Student: How does a binder hold a surface where acidic side chains sit right beside greasy ones? The target is a DUF177 domain-containing protein from an Acidimicrobiia bacterium.

Target sequence: MHSTPFMLDIGDLLTHPGEVREVELHGVINGEVHQARVAGPVDVTARLEGLTDGVYMVARAEVPVSVTCNRCLTDWDEDLEIEVRQLFGREPDEDGYGIDEHWIDTEGPIHDEVVLALPLAPVCREDCKGICASCGADLNTAPCQGHEKAESSPFAGLKDLLSD

Starting minibinder: SRRLRREFIALAKRIIREAERRGKEPKHIRVLRKMLKRIQAVDPDDDRLFRQRALKMLYYIEKVFTNAELREILRQQ

Computed backbone of the complex, before any changes:
């Protein structure tokens, strides 16, 4: 996690509780889960409010995402909009985000919410049954042995239980 | 099911402890903790939302750990 566009000087906010600042941020935030990934720079509009014990951020992020159909493996792009709310505390707990002198790193909270928002199993269309990569069969009309990842993952059985 | 929910939450907590013990990247541990909180917040009657969130967490765990690590963790239960 390394980006200077997301480091903000909030010294004025630390000394003036109740003061509000709005900023726009633009930069790369990497994120990926299964069949979805961030595909380009993220655009963020953030409102920061000074508090006696820190700085509170409410941000909206526009995230370009590349997704892969969970059935036929066709790729396409989507735009994802997320909202991020984060307190940057003077003395954060181990799970929190803090202040380094008068700087905050907004990349961490944004990254976390991006990953949480990425679609898990997108499909190109509702009725897509996919194509078998091994034999080329159209699974909508001629079933084959399929693409099973069960043999390569200790979670295969649990994922089957959760998928239905 | 409420039984599957309890068992999954127990597994997820154990996985997070293993991520800490093995020194996985802090950003991954933070995401895993947030995913667990979101799973625990699911209405007990909303089994579909529970399964959706649990499945996403499993895929993220597979990003963080190798299959060999996961087999080792599961054997120690």
């Amino acid at each position: 996690m390394h980006s200077t566009p997301f480091m903000l000087d909030i010294g004025d906010l630390l000394t003036h509780p109740g003061e509000v600042r709005e900023v726009e941020l633009h930069g790369v935030i990497n994120g990926e889960v299964h069949q979805a990934r961030v595909a380009g720079p993220v655009d963020v509009t953030a409102r920061l409010e000074g508090l006696t014990d820190g700085v509170y951020m409410v941000a909206r992020a526009e995230v370009p995402v590349s997704v892969t159909c969970n059935r036929c493996l066709t790729d396409w792009d989507e735009d994802l909009e997320i909202e991020v709310r984060q307190l940057f505390g003077r003395e954060p707990d181990e799970d929190g985000y803090g202040i380094d002198e008068h700087w905050i790193d907004t990349e961490g909270p944004i990254h976390d919410e991006v990953v949480l928002a990425l679609p898990l199993a997108p499909v190109c269309r509702e009725d897509c049954k996919g194509i078998c990569a091994s034999c080329g069969a159209d699974l909508n009309t001629a079933p084959c042995q399929g693409h099973e990842k069960a043999e390569s993952s200790p979670f295969a059985g649990l994922k089957d239980l959760l998928s239905d | 099911s409420r039984r599957l929910r309890r068992e999954f939450i127990a597994l997820a907590k154990r996985i997070i402890r293993e991520a800490e013990r093995r020194g996985k990247e802090p950003k991954h541990i933070r995401v895993l903790r947030k995913m667990l909180k979101r799973i625990q917040a699911v209405d007990p009657d909303d089994d579909r939302l529970f399964r959706q969130r649990a499945l996403k967490m499993l895929y993220y765990i597979e990003k963080v750990f190798t299959n060999a690590e996961l087999r080792e963790i599961l054997r120690q239960q």

Tutor: It has to cover the hydrophobic groups without stranding polar ones away from water. Every structure here, and every gain, loss or tie, is estimated by computation rather than measured.

Student: In the binder's second helix, Arg38 rests against the target's Leu116. What does arginine 38 to valine do?

Tutor: The variant is inferior by the score, and no reliable bound arrangement emerges. Valine branches at its beta carbon, which probably suits this helix poorly.

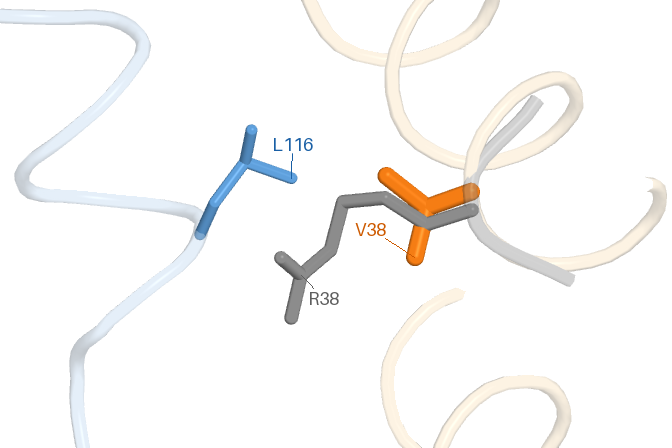
Arginine 38 to valine beside Leu116, with the old side chain gray, the new one orange and target residues blue. Here and below, any dashes link polar atoms that lie close in one sampled model; only those that persist from model to model count as bonds in the text.

Student: Binder Arg30 packs against and hydrogen-bonds to the target's Tyr97, and forms a salt bridge with Asp112. What about arginine 30 to phenylalanine?

Tutor: The score is about level, so the starting sequence remains the working design. Phe30 keeps only the packing on Tyr97, while binder Arg33 gains a hydrogen bond to the target's Glu94 backbone. Ring against ring may offset the lost polar contacts.

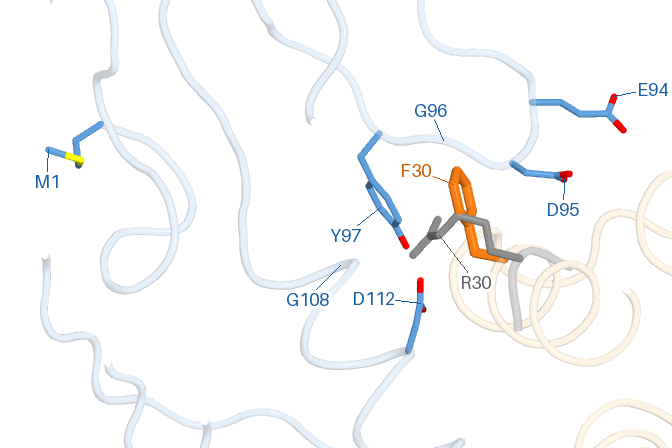
Arginine 30 to phenylalanine, with target Tyr97 and Asp112.

Student: Lys63, in the binder's third helix, only grazes the target's Glu32. And lysine 63 to glutamate?

Tutor: It is a tie. Glu63 puts a negative charge near Glu32, but the loop may be exposed enough for water to soften the repulsion.

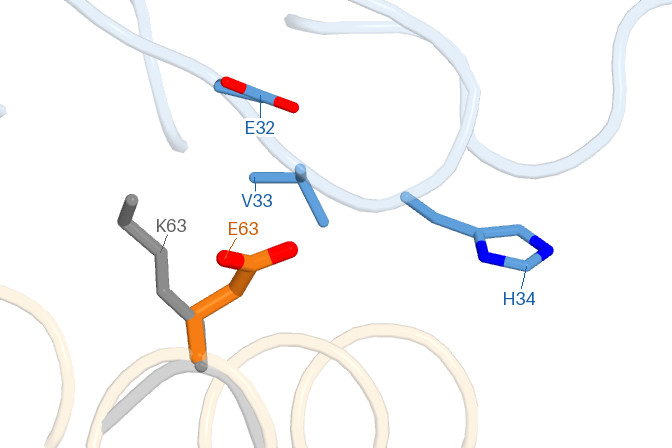
Lysine 63 to glutamate, with target Glu32, Val33 and His34.

Student: Back at Arg30, with its links to the target's Tyr97 and Asp112, how does arginine 30 to leucine fare?

Tutor: By the score it is inferior, and the binder's placement becomes uncertain. Arginine and phenylalanine both offer a flat group to lay against Tyr97. Leucine has none, which may be why it cannot substitute.

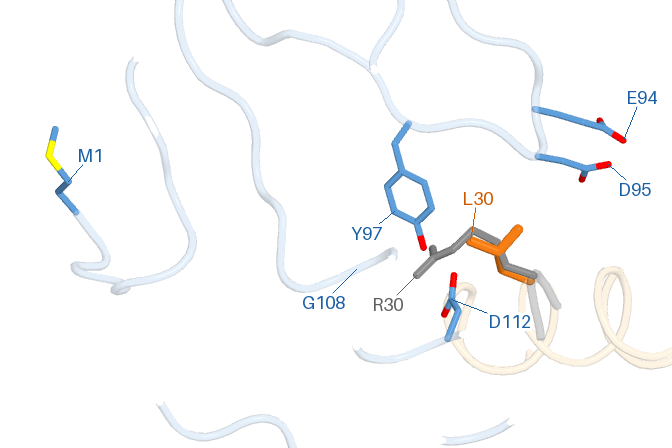
Arginine 30 to leucine, with target Tyr97 and Asp112.

Student: Binder Arg33 forms a salt bridge with the target's Asp95. What comes of arginine 33 to leucine?

Tutor: Little changes in the score. Leu33 lies against the target's Glu94 and Asp95, and binder Arg30 and Lys34 also reach Asp95. Arg30 loses its bridge to Asp112, and binder Lys27 leaves the target's His111. The gains and losses seem to cancel.

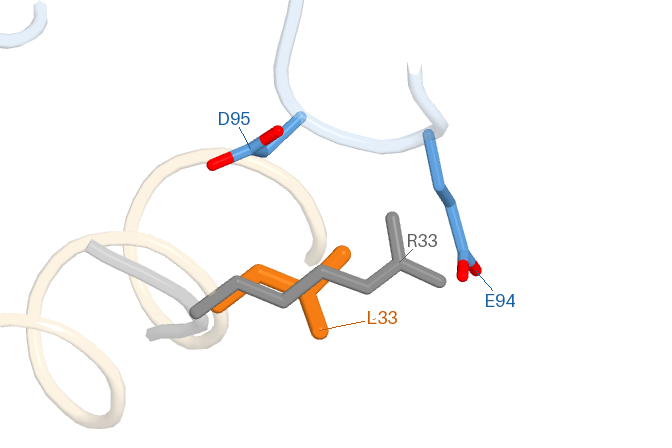
Arginine 33 to leucine, with target Glu94 and Asp95.

Student: In the binder's third helix, Tyr59 touches the target's His34, Leu120 and Lys159. What happens with tyrosine 59 to serine?

Tutor: That variant is inferior by the score, with no dependable model of the complex. Serine is presumably too small to span the residues that the ring covers.

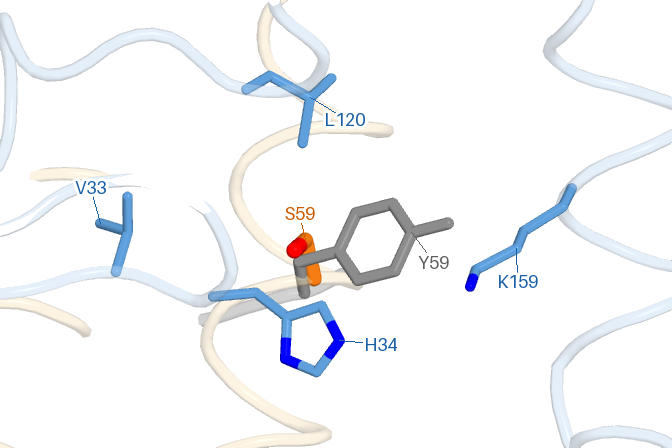
Tyrosine 59 to serine, with target His34, Leu120 and Lys159.

Student: Asn67, in the binder's fourth helix, sits against Pro154 in the target's tail. How about asparagine 67 to valine?

Tutor: The two score about equally. Val67 touches the same proline, so this contact does not appear to need an amide.

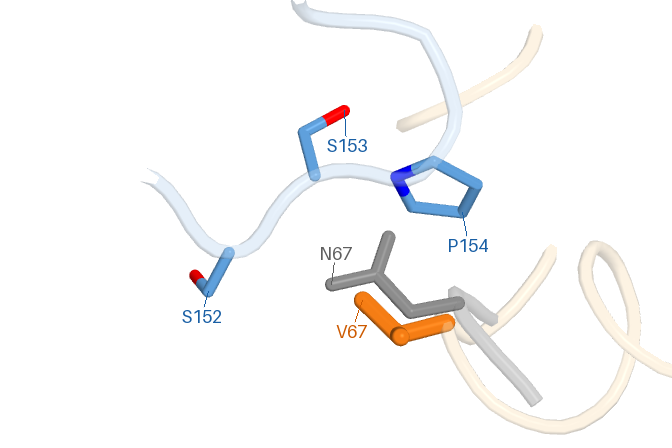
Asparagine 67 to valine, with target Ser153 and Pro154.

Student: Binder Arg71 also leans on the target's Pro154. What of arginine 71 to tryptophan?

Tutor: It is neither superior nor inferior. Trp71 keeps that contact, but its large ring finds no new partner, which may explain the draw.

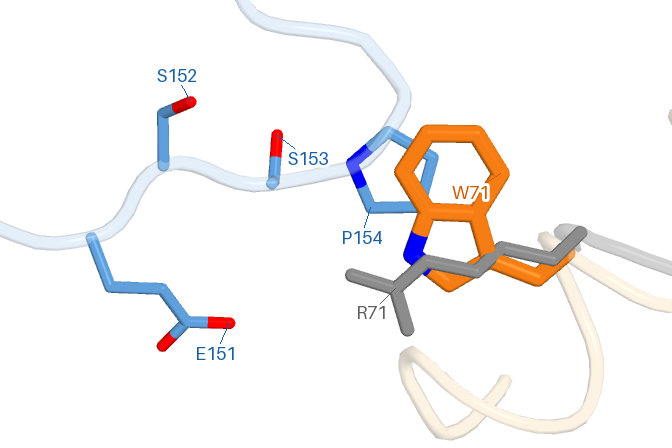
Arginine 71 to tryptophan, with target Glu151, Ser152, Ser153 and Pro154.

Student: Binder Leu70 meets the target's Pro154 and Phe155. Does leucine 70 to isoleucine matter?

Tutor: The score hardly moves. Ile70 meets both residues too, as one might expect from a similarly sized hydrocarbon.

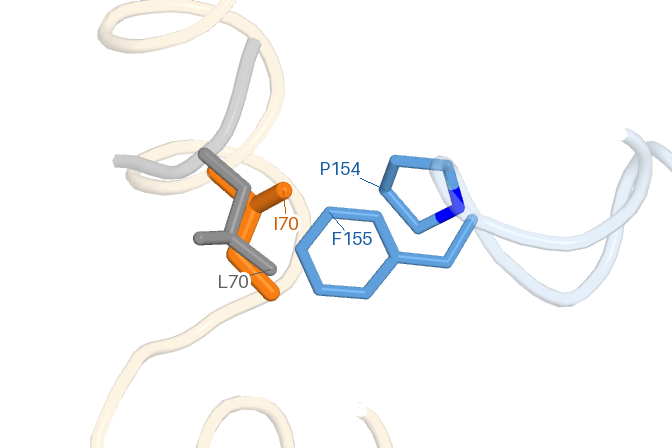
Leucine 70 to isoleucine, with target Pro154 and Phe155.

Student: Ala54, in the binder's third helix, contacts the target's Leu162. What about alanine 54 to leucine?

Tutor: This variant is superior by the score and becomes the working design. Leu54 still contacts Leu162, perhaps covering it more fully. However, binder Phe8, Leu58 and Leu74 lose contact with the target's Leu158, Leu162 and Phe155, respectively, so the contacts alone do not explain the gain.

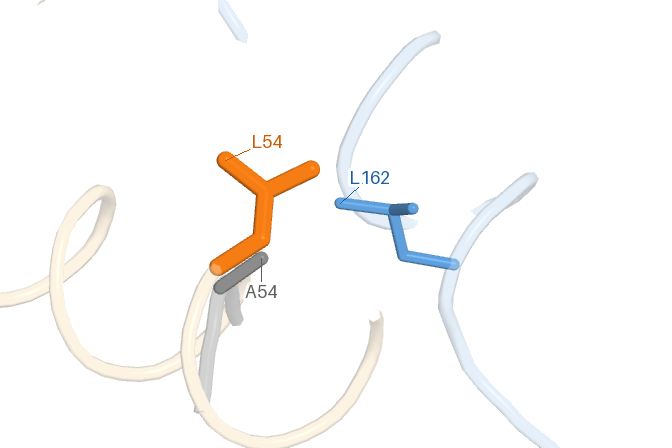
Alanine 54 to leucine, with target Leu162.

Student: In this working design, Arg33 packs against the target's Glu94 and pairs with its charge. What does arginine 33 to tryptophan give?

Tutor: An essentially unchanged score. Trp33 lies on Glu94 without a salt bridge, binder Lys34 and Lys37 now touch the target's Asp95, and Arg30 loses its bridge to Asp112. As with leucine, the charge at position 33 looks dispensable.

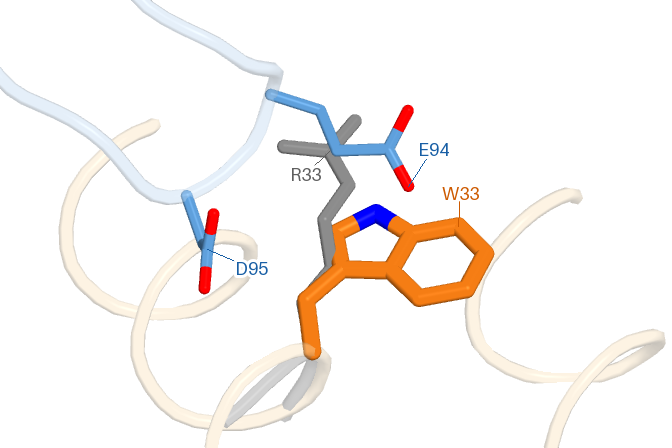
Arginine 33 to tryptophan, with target Glu94 and Asp95.

Student: Arg48, in the binder's third helix, makes no lasting contact with the target. And arginine 48 to asparagine?

Tutor: It ties with the working design. Asn48 makes no lasting contact either, so the position probably contributes little to the interface.

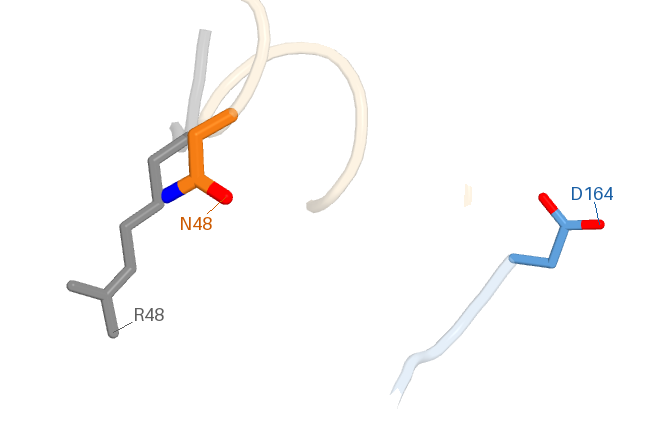
Arginine 48 to asparagine, with target Asp164.

Student: Arg38 still rests on the target's Leu116. How does arginine 38 to isoleucine compare?

Tutor: The mutation is inferior by the score, even though Ile38 touches Leu116 and binder Leu74 regains the target's Phe155. Isoleucine is beta-branched like valine, which suggests a problem of shape or helix preference.

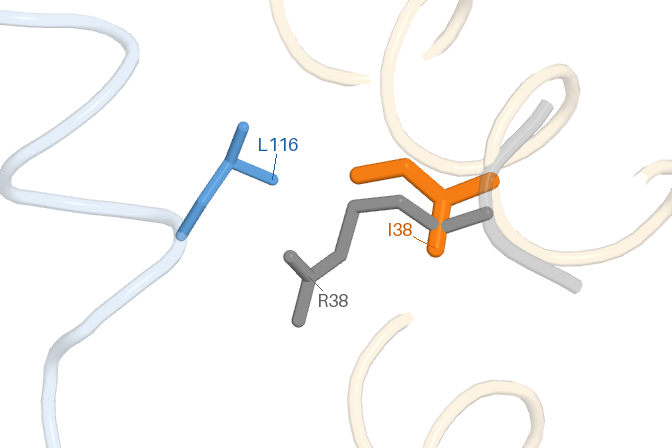
Arginine 38 to isoleucine, with target Leu116.

Student: In the working design, Lys63 packs against the target's Glu32 and forms a salt bridge with it. What about lysine 63 to glutamine?

Tutor: It is far superior by the score, and is carried forward alongside Leu54. Gln63 keeps the packing and hydrogen-bonds to the backbone of the target's Glu32 and His34, while binder Leu74 recovers its contact with Phe155. An amide can both donate and accept hydrogen bonds, whereas lysine only donates and glutamate only accepts. That probably lets glutamine match the loop's exposed backbone.

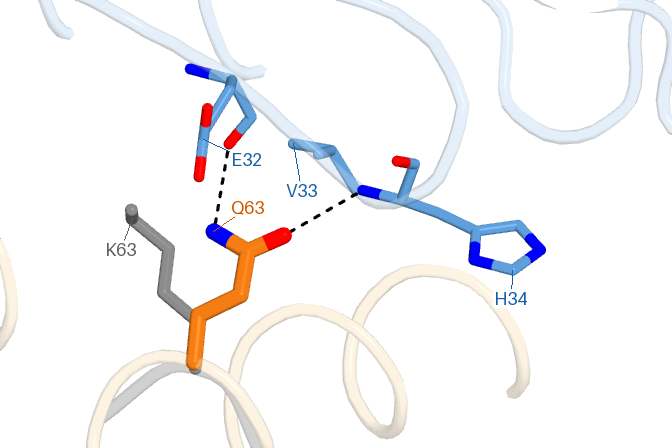
Lysine 63 to glutamine, with target Glu32, Val33 and His34.

Student: With Arg38 again lying on the target's Leu116, what does arginine 38 to glutamine do?

Tutor: The score stays about the same, so arginine is kept. Gln38 also lies on Leu116. The charge seems optional, and what glutamine shares with arginine, unlike valine or isoleucine, is a flexible, helix-friendly stem with a polar tip.

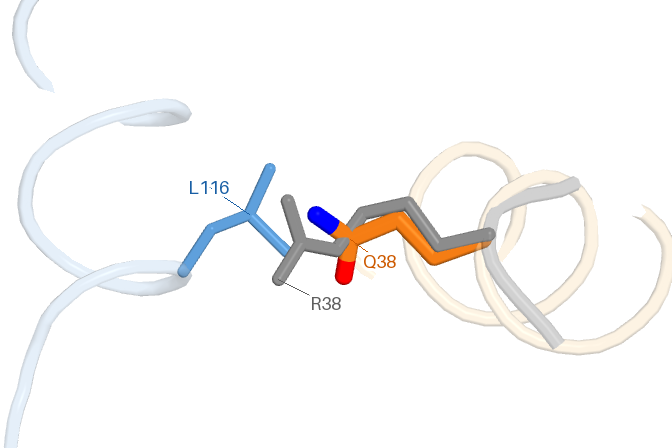
Arginine 38 to glutamine, with target Leu116.

Student: Glu62, in the binder's third helix, hydrogen-bonds to the target's Ser153, packs against Phe155 and Lys159, and forms a salt bridge with that lysine. What about glutamate 62 to tyrosine?

Tutor: By the score this variant is superior, and it takes over as the working design. Yet Tyr62 has no persistent target contact. Binder Arg33 lets go of the target's Glu94, and binder Glu20 no longer sits near that like charge. Less repulsion might help, but the contacts leave the gain largely unexplained.

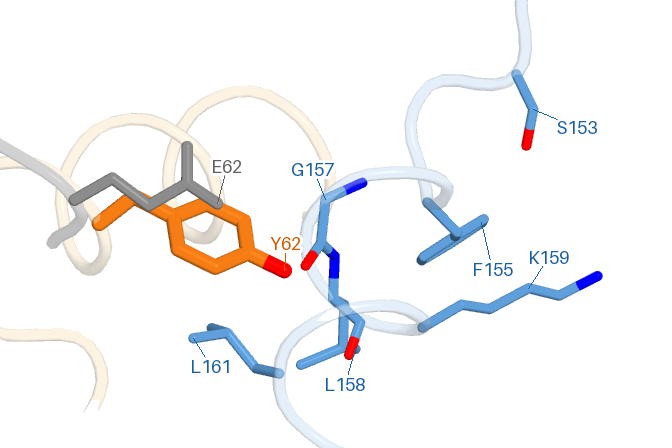
Glutamate 62 to tyrosine, with target Ser153, Phe155 and Lys159.

Student: Which design is best overall?

Tutor: The one combining alanine 54 to leucine, lysine 63 to glutamine and glutamate 62 to tyrosine. It is far superior to the start by the score, and its interface is predicted with confidence.

Final sequence: SRRLRREFIALAKRIIREAERRGKEPKHIRVLRKMLKRIQAVDPDDDRLFRQRLLKMLYYIYQVFTNAELREILRQQ

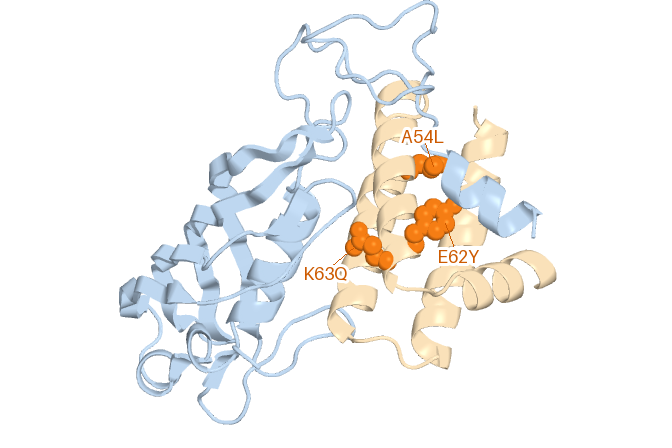
The whole final complex, with the target pale blue, the binder pale orange and the side chains that differ from the start as orange spheres.

Student: What does this target want from a binder?

Tutor: The predictions favor an interface carried by the binder's second and third helices. From the second, Val31, Met35 and Arg38 cover the target's Val115 and Leu116, and Lys27 meets His111. Arg30 and Lys34 pair with the target's Asp112, and Lys37 with Asp95. Position 30 seems to need a flat group against Tyr97, and position 38 a flexible chain without beta branching.

From the third helix, Lys56 hydrogen-bonds to the backbone of the target's Val115, Leu116 and Leu118, and Tyr60 covers Val33 and Val115, though neither binder residue is varied here. The predictions favor a large ring at 59, against the target's His34 and Leu120, and above all glutamine at 63, facing the loop backbone. They also favor Leu54 and Tyr62, for less clear reasons, since the final model shows no steady contact with the target's tail.

Binder positions 33, 48, 67, 70 and 71 tolerate the substitutions tried. The predictions argue against valine or isoleucine at 38, leucine at 30 and serine at 59.